Side-chain substitutions in a minibinder against a putative Streptomyces pyridoxine/pyridoxamine 5'-phosphate oxidase

The surface that the binder covers on this putative Streptomyces pyridoxine/pyridoxamine 5'-phosphate oxidase consists mainly of beta strands and their adjoining loops. It mixes aromatic and aliphatic side chains with charged ones. The binder is a 75-residue helical protein that lays its first two helices across these strands. Every structure and binding outcome described here is a computational prediction, and none has been measured.

Target sequence: MVAAGQTEPHTVSLATSDESGLPDVRIVMLHGADETGWSFASHAGSRKGRHLSARPYAALCFYWPVLGRQVRVRGPVSAAPSKEAQGDLHARSTGALAAALTGRQSEILGSVEELTRASEAAWERARNEPEAPVASWTLYRLRPDEVEFFQGDAARRHVRLRYRSTGEEWTRELLWP

Starting binder sequence: KITMAELWKIINQAMIIMIIFSESGGKDEEAAEIFNSFWDALIKNADKKTPAEILKYFDGKVDIFIKLAKKRKKR

Structure prediction before any mutation:
Amino acid sequence: MVAAGQTEPHTVSLATSDESGLPDVRIVMLHGADETGWSFASHAGSRKGRHLSARPYAALCFYWPVLGRQVRVRGPVSAAPSKEAQGDLHARSTGALAAALTGRQSEILGSVEELTRASEAAWERARNEPEAPVASWTLYRLRPDEVEFFQGDAARRHVRLRYRSTGEEWTRELLWP
Amino acid sequence: KITMAELWKIINQAMIIMIIFSESGGKDEEAAEIFNSFWDALIKNADKKTPAEILKYFDGKVDIFIKLAKKRKKR
């Protein structure tokens, strides 16, 4: 049973671009964060996966509308080693593995009934093979080169605080809103 | 000047606190107070304190909050 508050607490907007520079955006789940970067996962063959293969740069936007707060991050993206990606997948729920086993992210779906049947088969396999490999499952890491904190203000005196890499060090600046 | 390790720690702590606060539906008053204090220290002191000074200001409070959030996930 899933509590209502658990469905979206770690969601983030991920912006990528295709080989010609056209932007695209979608919500992903943040899988982790440490000094090597912020990680999220997807199939390499998905639209975002193809974008990151062609142009390995992305932006993340965390937004808390009630608090009027944002964190925006951008930087280069790399793929973690396959062994690490499989470990990430297999540490997740049976449902996460079942979704990954379906494996056709961003492909044209013929009908909702087709999705239901594929999902049921994938759930059966995930229950029977909790360590089933998914070769296309990729763990991406965004290493920031720019981070901005935003605090909204009712009197429109919004605060923007930007950290930006200058190579080996970082600067921080307040910006006009 | 700010190192990557210091910057990452500030950003990561802010994100962890926000995730924990969001998981409570915005109703955990202790979580809200800690998050607001951390966020205010970060934003209010952006031109006055180093990241290390800001992090020291919160001396372990984030760790306590993380433990409370883990208990809440079991509900």
């Amino acid at each position: 049973m899933v509590a209502a508050g658990q469905t979206e607490p770690h969601t983030v907007s991920l912006a990528t671009s295709d080989e010609s520079g056209l932007p695209d955006v979608r919500i992903v789940m943040l899988h982790g964060a440490d000094e090597t970067g912020w990680s999220f996962a997807s199939h390499a063959g998905s639209r975002k996966g193809r974008h990151l293969s062609a142009r390995p740069y992305a932006a993340l936007c965390f937004y808390w509308p009630v608090l009027g707060r944002q964190v925006r991050v951008r930087g280069p993206v790399s793929a973690a080693p396959s062994k690490e990606a499989q470990g990430d997948l297999h540490a997740r729920s049976t449902g996460a593995l079942a979704a990954a086993l379906t494996g056709r992210q961003s492909e044209i779906l013929g009908s909702v009934e087709e999705l239901t049947r594929a999902s049921e088969a994938a759930w059966e396999r995930a229950r029977n093979e909790p360590e089933a490999p998914v070769a296309s499952w990729t763990l991406y890491r965004l290493r920031p080169d720019e981070v901005e904190f935003f605090q909204g203000d009712a009197a429109r005196r919004h605060v923007r605080l930007r950290y930006r890499s200058t190579g080996e060090e970082w600067t921080r600046e307040l910006l006009w809103p | 000047k700010i190192t990557m390790a210091e910057l990452w720690k500030i950003i990561n702590q802010a994100m962890i606190i926000m995730i924990i606060f969001s998981e409570s539906g915005g109703k955990d008053e202790e979580a809200a107070e800690i998050f607001n204090s951390f966020w205010d220290a970060l934003i209010k002191n952006a031109d006055k304190k180093t990241p290390a000074e800001i992090l020291k200001y919160f001396d372990g409070k984030v760790d306590i909050f993380i433990k409370l959030a883990k208990k809440r996930k079991k509900r």

In the starting model, the binder's first helix runs from target Trp170 past Trp38 and Phe62 to Trp64, while its second helix covers target Arg69, Phe149 and Leu161. Each round alters the template, meaning the best design so far, and is compared with it. Substitutions always refer to the binder.

Round 1 combines K49L and K73R. The predicted effect on target engagement is negligible, and the template is unchanged. Binder position 49 hydrogen-bonds to target Arg172 through its backbone, which leucine does just as lysine did. The new Arg73 reaches target Val2, whereas lysine had no lasting contact, and binder Pro51 meets target Tyr163. These additions bring no evident gain.

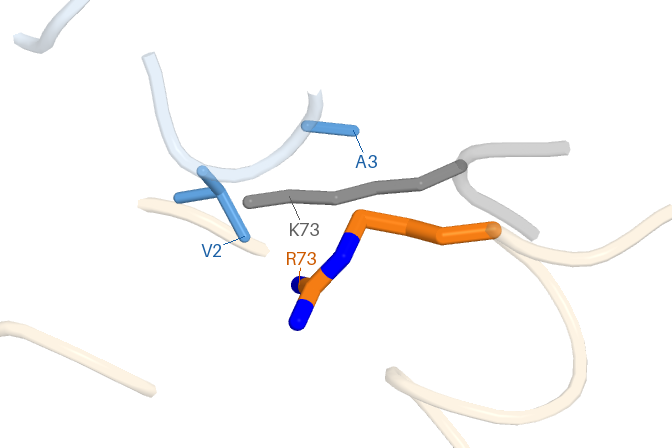
K73R near target Val2 and Ala3, with the old binder overlaid on the new pose; in the close-ups the old side chain is gray, the new one orange and target residues blue. Only one of the repeated predictions is pictured each time, with dashes for its possible hydrogen bonds; the text goes by what most predictions agree on, which may be fewer bonds.

Round 2 introduces W39T. This variant is predicted to be a weaker binder than the template and is dropped. Binder Trp39 lies against target Arg69, Val71 and Phe149 and hydrogen-bonds to Gln151. With threonine, the binder cannot be placed reliably. A short side chain probably cannot replace a broad ring that covers nonpolar surface while also offering a polar group.

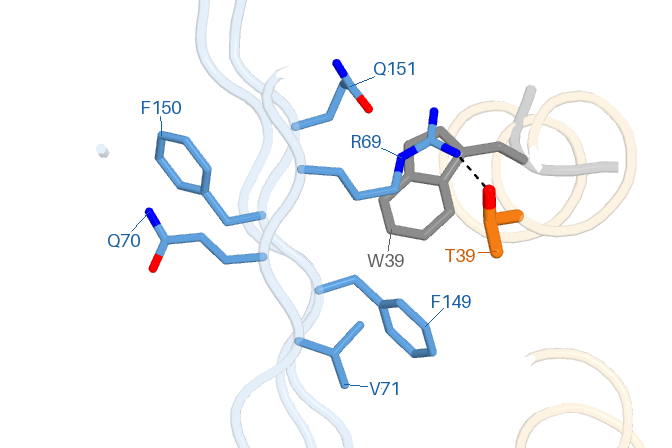
W39T with target Arg69, Val71, Phe149 and Gln151.

Round 3 pairs W8V with I43L. The variant is modelled as binding more strongly and becomes the template. Binder Trp8 rested against the acidic target residues Asp34 and Glu35, while valine contacts Trp38, a more natural partner for a hydrocarbon side chain. Binder Leu43 keeps isoleucine's contacts with target Val159 and Leu161 and adds Gln151. The binder also settles differently, bringing its Met4 against target Thr36, Arg143 and Pro144. Removing the bulky ring may allow this seating, but the two substitutions are not tested separately.

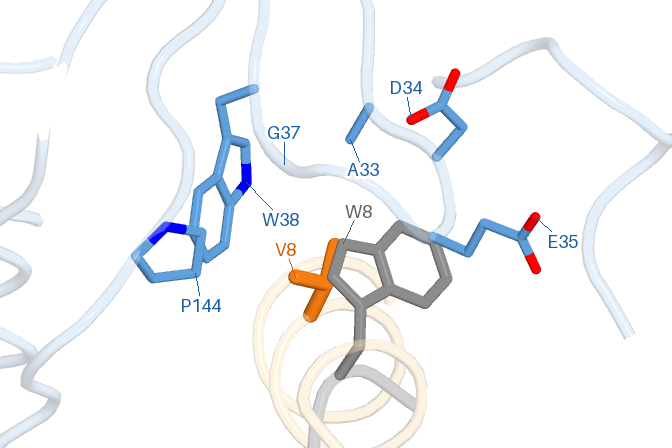
W8V with target Asp34, Glu35, Trp38 and Pro144.

Round 4 tests N12A with A46L. Next to the template, the variant is predicted to bind far worse, and it is discarded. In the template, binder Asn12 touches target Thr7 and hydrogen-bonds to Trp38. Binder Ala46, in the loop after the second helix, touches target Leu161 and makes a backbone hydrogen bond to Arg172. Alanine cannot reproduce asparagine's side-chain bond, but the variant has no dependable docked structure to show which change is responsible.

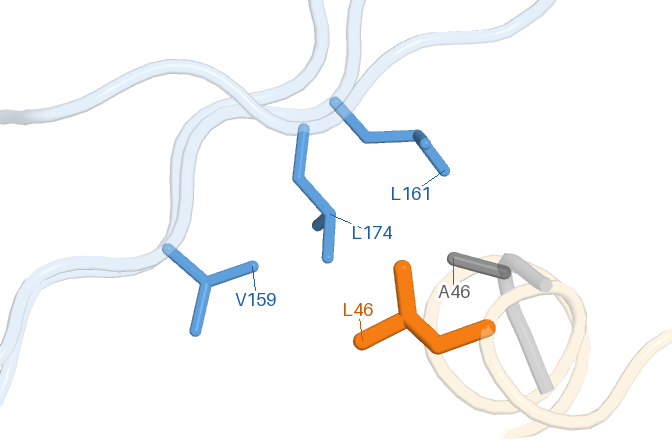
A46L with target Val159, Leu161 and Leu174.

Round 5 applies F35W and A46M. Together they strongly disfavor predicted binding, so the template stands. Binder Phe35 sits against target Trp64, Leu67 and Arg69, where a larger ring might fit poorly. Methionine, like leucine in the previous round, replaces the alanine beside target Leu161 with a flexible nonpolar chain. The placement of the binder is again uncertain, and neither substitution can be singled out.

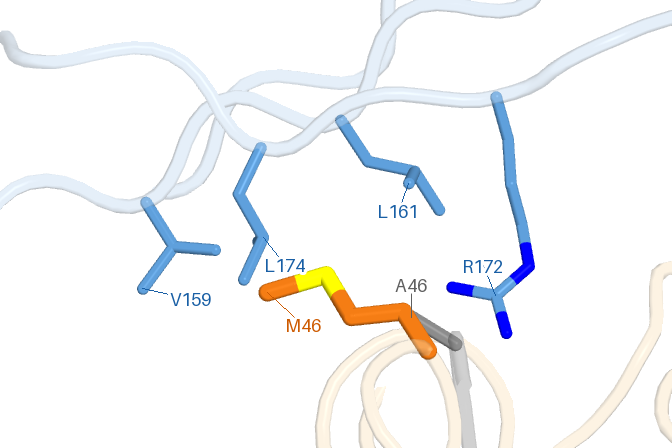
A46M with target Val159, Leu161, Arg172 and Leu174.

Round 6 makes I11V and M15S. Computed target engagement improves, and both are carried forward. Binder Val11 retains isoleucine's contacts with target Trp38, Phe62, Val71 and Phe149, giving up Val147. Binder Met15 lay against target His10, Leu30 and Phe62, whereas serine stays beside Phe62 and hydrogen-bonds to His10. Elsewhere, binder Val8 gains target Ala33, Asp34 and Gly37, and binder Asn12 loses its bond to target Trp38. Smaller side chains may let the first helix sit more snugly, with the serine hydroxyl suiting the polar histidine ring, though the gain belongs to the pair.

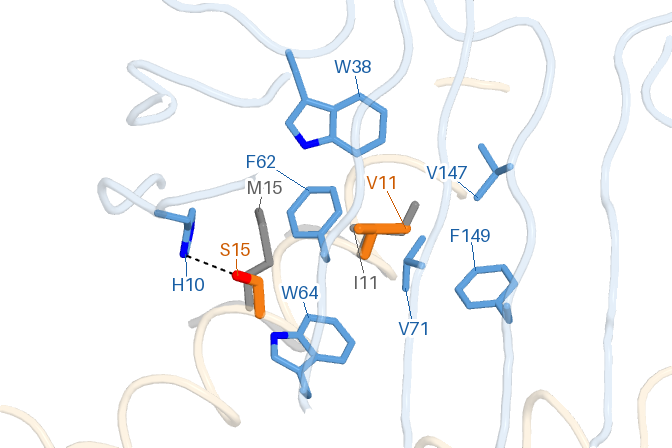
I11V and M15S with target His10, Trp38, Phe62, Val71 and Phe149.

Round 7 introduces A32L. The variant is predicted to be a stronger binder and becomes the template. Alanine at this position in the second helix makes no consistent contact, while leucine reaches target Leu67. Covering one nonpolar side chain with another is the likely benefit, and it appears to outweigh the loss of contact between binder Val8 and target Asp34 and between binder Ala14 and target Trp64.

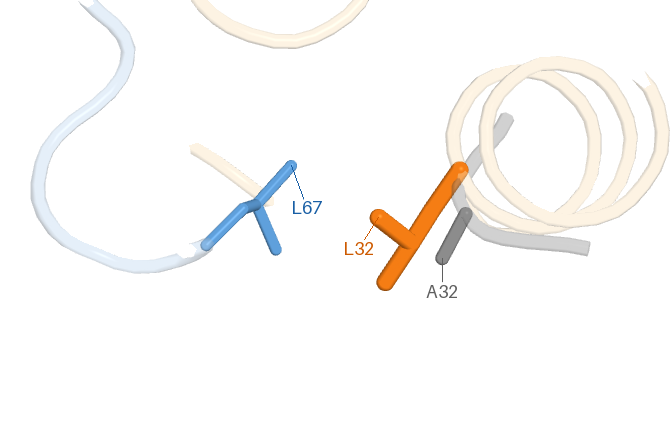
A32L with target Leu67.

Round 8 combines M4G and L7I. The variant is expected to bind about as strongly as the template, which is retained. Glycine gives up methionine's contacts with target Thr36, Arg143 and Pro144 and only grazes Glu35 and Trp170. Binder Ile7 keeps leucine's contacts with target Tyr163 and Trp170 and adds Val147. Binder Asn12 regains its bond to target Trp38 and binder Leu42 reaches target Leu161, while contacts with target Ala33 are lost. Either methionine contributes little or the gains offset its removal.

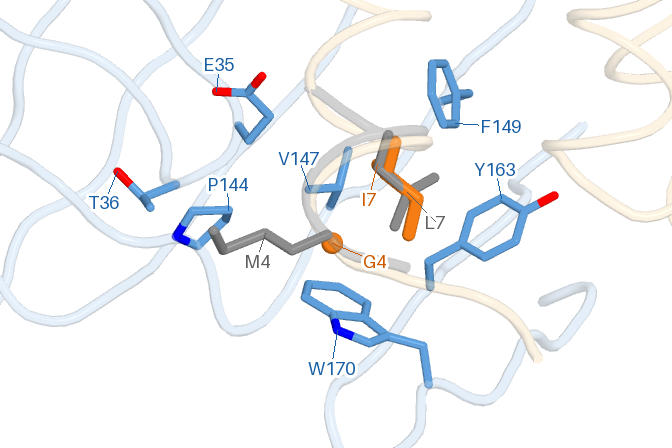
M4G and L7I with target Glu35, Pro144, Val147, Tyr163 and Trp170.

Round 9 tests M4Y. Next to the template, this variant binds far worse in the prediction and is dropped. Tyrosine keeps methionine's contacts with target Arg143, Pro144 and Trp170, trades Thr36 for Glu35, and hydrogen-bonds to the backbone of Asp34. These contacts do not explain so large a loss. A bulky, rigid ring may be hard to accommodate at this end of the first helix.

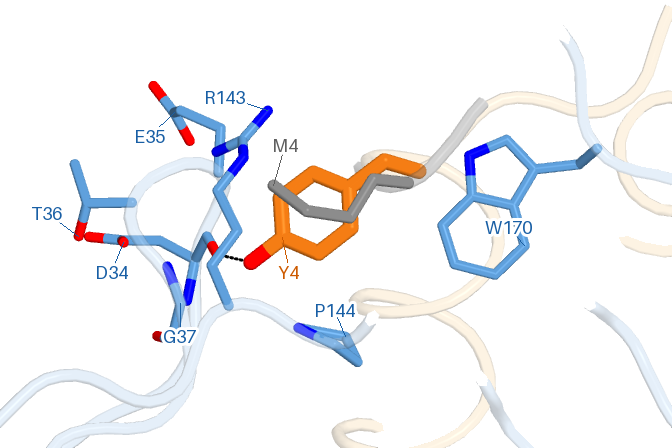
M4Y with target Asp34, Glu35, Arg143, Pro144 and Trp170.

Round 10 applies I2L and E23D. The pair disfavors predicted binding and is not kept. Binder Ile2 touches target Tyr163 and Trp170, but leucine holds only Tyr163. Binder Glu23 merely brushes target Glu8, and the shorter aspartate has no persistent partner. Contacts also lapse between binder Leu43 and target Gln151 and between binder Pro51 and target Tyr163. Poorer coverage of the target's aromatic rings is a plausible cause, although position 2 is not isolated.

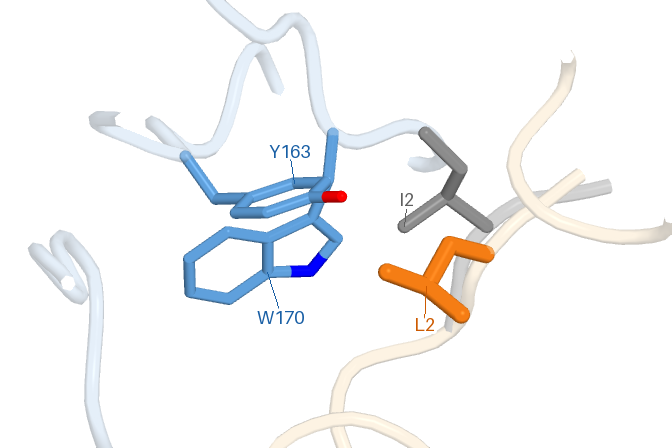
I2L with target Tyr163 and Trp170.

Round 11 makes A46Y. Modelled target engagement improves, and the variant becomes the template. Tyrosine preserves alanine's contact with target Leu161 and its backbone bond to Arg172, and it extends across Arg172 and Leu174. Binder Ile2 also gains contact with target Arg172. A flat ring suits a patch of leucines and arginine, which may explain the gain. Size alone is therefore unlikely to account for the losses with leucine and methionine here, which could reflect their shape or the substitutions accompanying them.

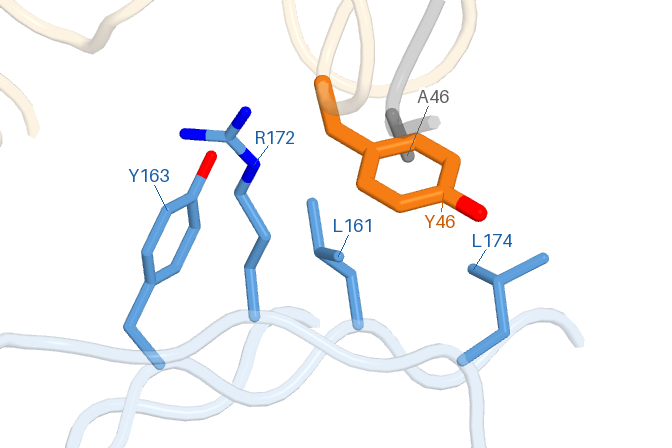
A46Y with target Leu161, Tyr163, Arg172 and Leu174.

Round 12 pairs S15M with Y46A, restoring both starting residues. The variant is a weaker binder in the prediction, so Ser15 and Tyr46 stay. Methionine regains target Leu30 but cannot make serine's hydrogen bond to His10, and binder Ile16 loses contact with that histidine. Alanine keeps the backbone bond to target Arg172 but no longer covers its side chain or Leu174. Undoing the previous round's gain could suffice to explain the result, leaving methionine's share uncertain.

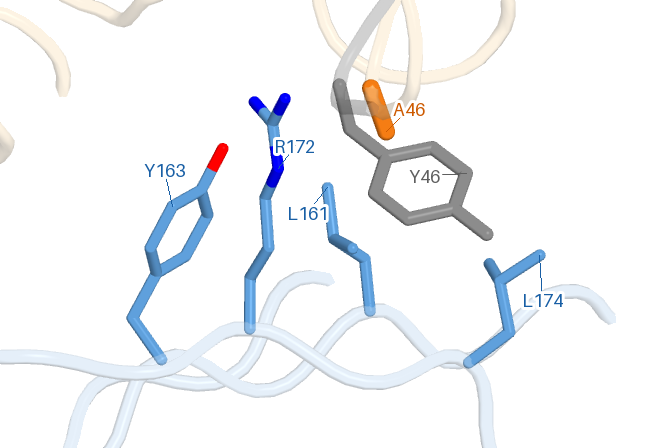
Y46A with target Leu161, Tyr163, Arg172 and Leu174.

Round 13 introduces M4E. The variant is computed to bind about as strongly as the template and is not adopted. Glutamate stays against target Arg143 and Trp170 and forms a salt bridge with the arginine, but loses methionine's contacts with Thr36 and Pro144. The charge pair may simply compensate for the lost packing. Position 4 thus seems to tolerate flexible or minimal side chains better than a tyrosine ring.

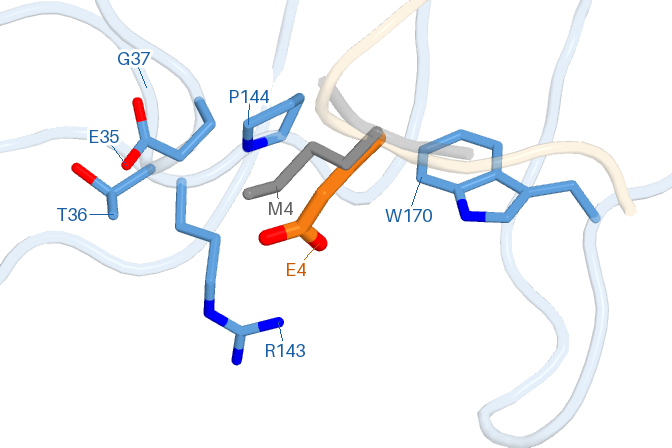
M4E with target Thr36, Arg143, Pro144 and Trp170.

Round 14 tests S15Y with W39S. Next to the template, predicted binding is far worse, and the variant is discarded. Binder Tyr15 trades serine's hydrogen bond for one to the backbone of target His10 and contacts His10, Val12, Leu30 and Phe62. Binder Ser39 touches and hydrogen-bonds to target Arg69 but abandons Trp64, Val71, Phe149 and Gln151. Binder Tyr46 also stops covering target Arg172. Losing the ring at position 39 is a likely cause, in line with W39T, although crowding at position 15 may contribute.

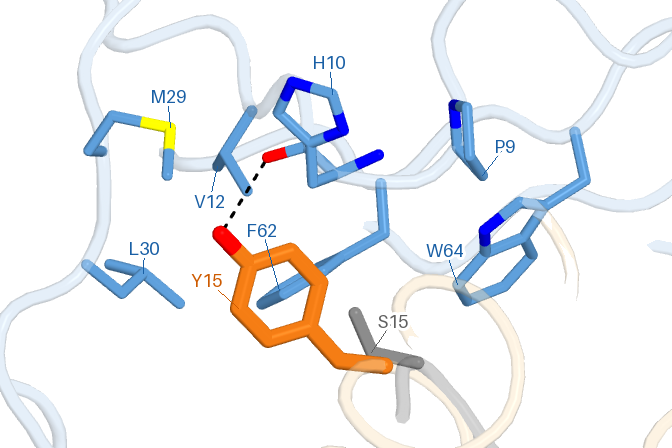
S15Y with target His10, Val12, Leu30 and Phe62.

Round 15 applies I10A and W39Y. The pair is roughly neutral for predicted binding and leaves the template in place. Alanine loses binder Ile10's contact with target Phe149. Binder Tyr39 keeps target Arg69 and Phe149, and exchanges Trp64, Val71 and Gln151 for contact with Phe150 and hydrogen bonds to the backbone of Gln70 and Phe150. The bond from binder Ser15 to target His10 disappears. Unlike threonine or serine, a second aromatic residue with a polar group appears able to stand in for tryptophan.

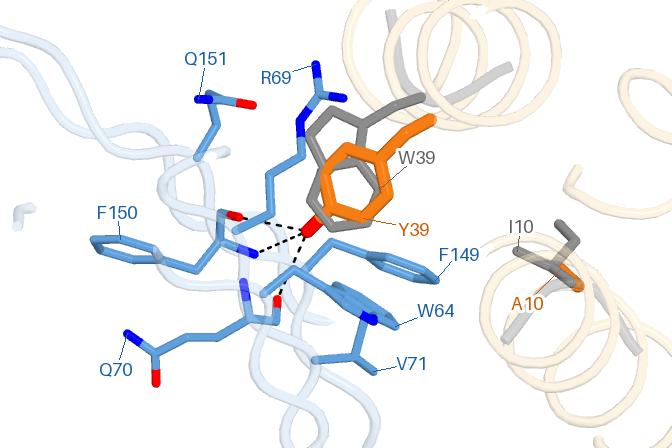
W39Y and I10A with target Arg69, Gln70, Phe149 and Phe150.

The best design overall is the template from round 11, carrying W8V, I11V, M15S, A32L, I43L and A46Y. It is predicted to bind far better than the starting design, and its interface is modelled with confidence.

Final binder sequence: KITMAELVKIVNQASIIMIIFSESGGKDEEALEIFNSFWDALLKNYDKKTPAEILKYFDGKVDIFIKLAKKRKKR

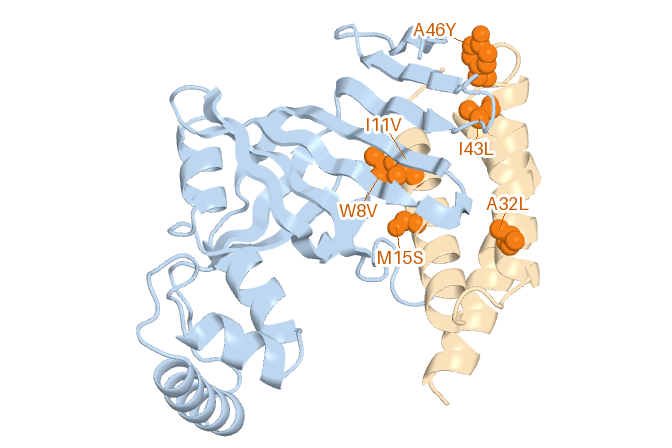
The final complex, with the target in pale blue, the binder in pale orange and side chains that differ from the start as orange spheres.

The predictions favor a binder with compact side chains along the middle of its first helix: valines at positions 8 and 11 against target Trp38 and its neighbors, and serine at 15 beside target His10. Each of these is supported as part of a pair. Isoleucine at position 2 is favored, more tentatively, for covering target Tyr163 and Trp170. The second helix and following loop call for larger groups, with leucine at 32 against target Leu67, phenylalanine at 35 beside target Trp64, and leucine at 43 over target Val159 and Leu161. The clearest aromatic preferences are tryptophan, or possibly tyrosine, at 39 across target Arg69 and Phe149, and tyrosine at 46 across target Leu161, Arg172 and Leu174. The predictions argue against small polar residues at 39 and tyrosine at 4, and they advise caution with the paired changes that put leucine or methionine at 46, tryptophan at 35 or tyrosine at 15. An added hydrogen bond or salt bridge does not by itself ensure better predicted binding to this surface.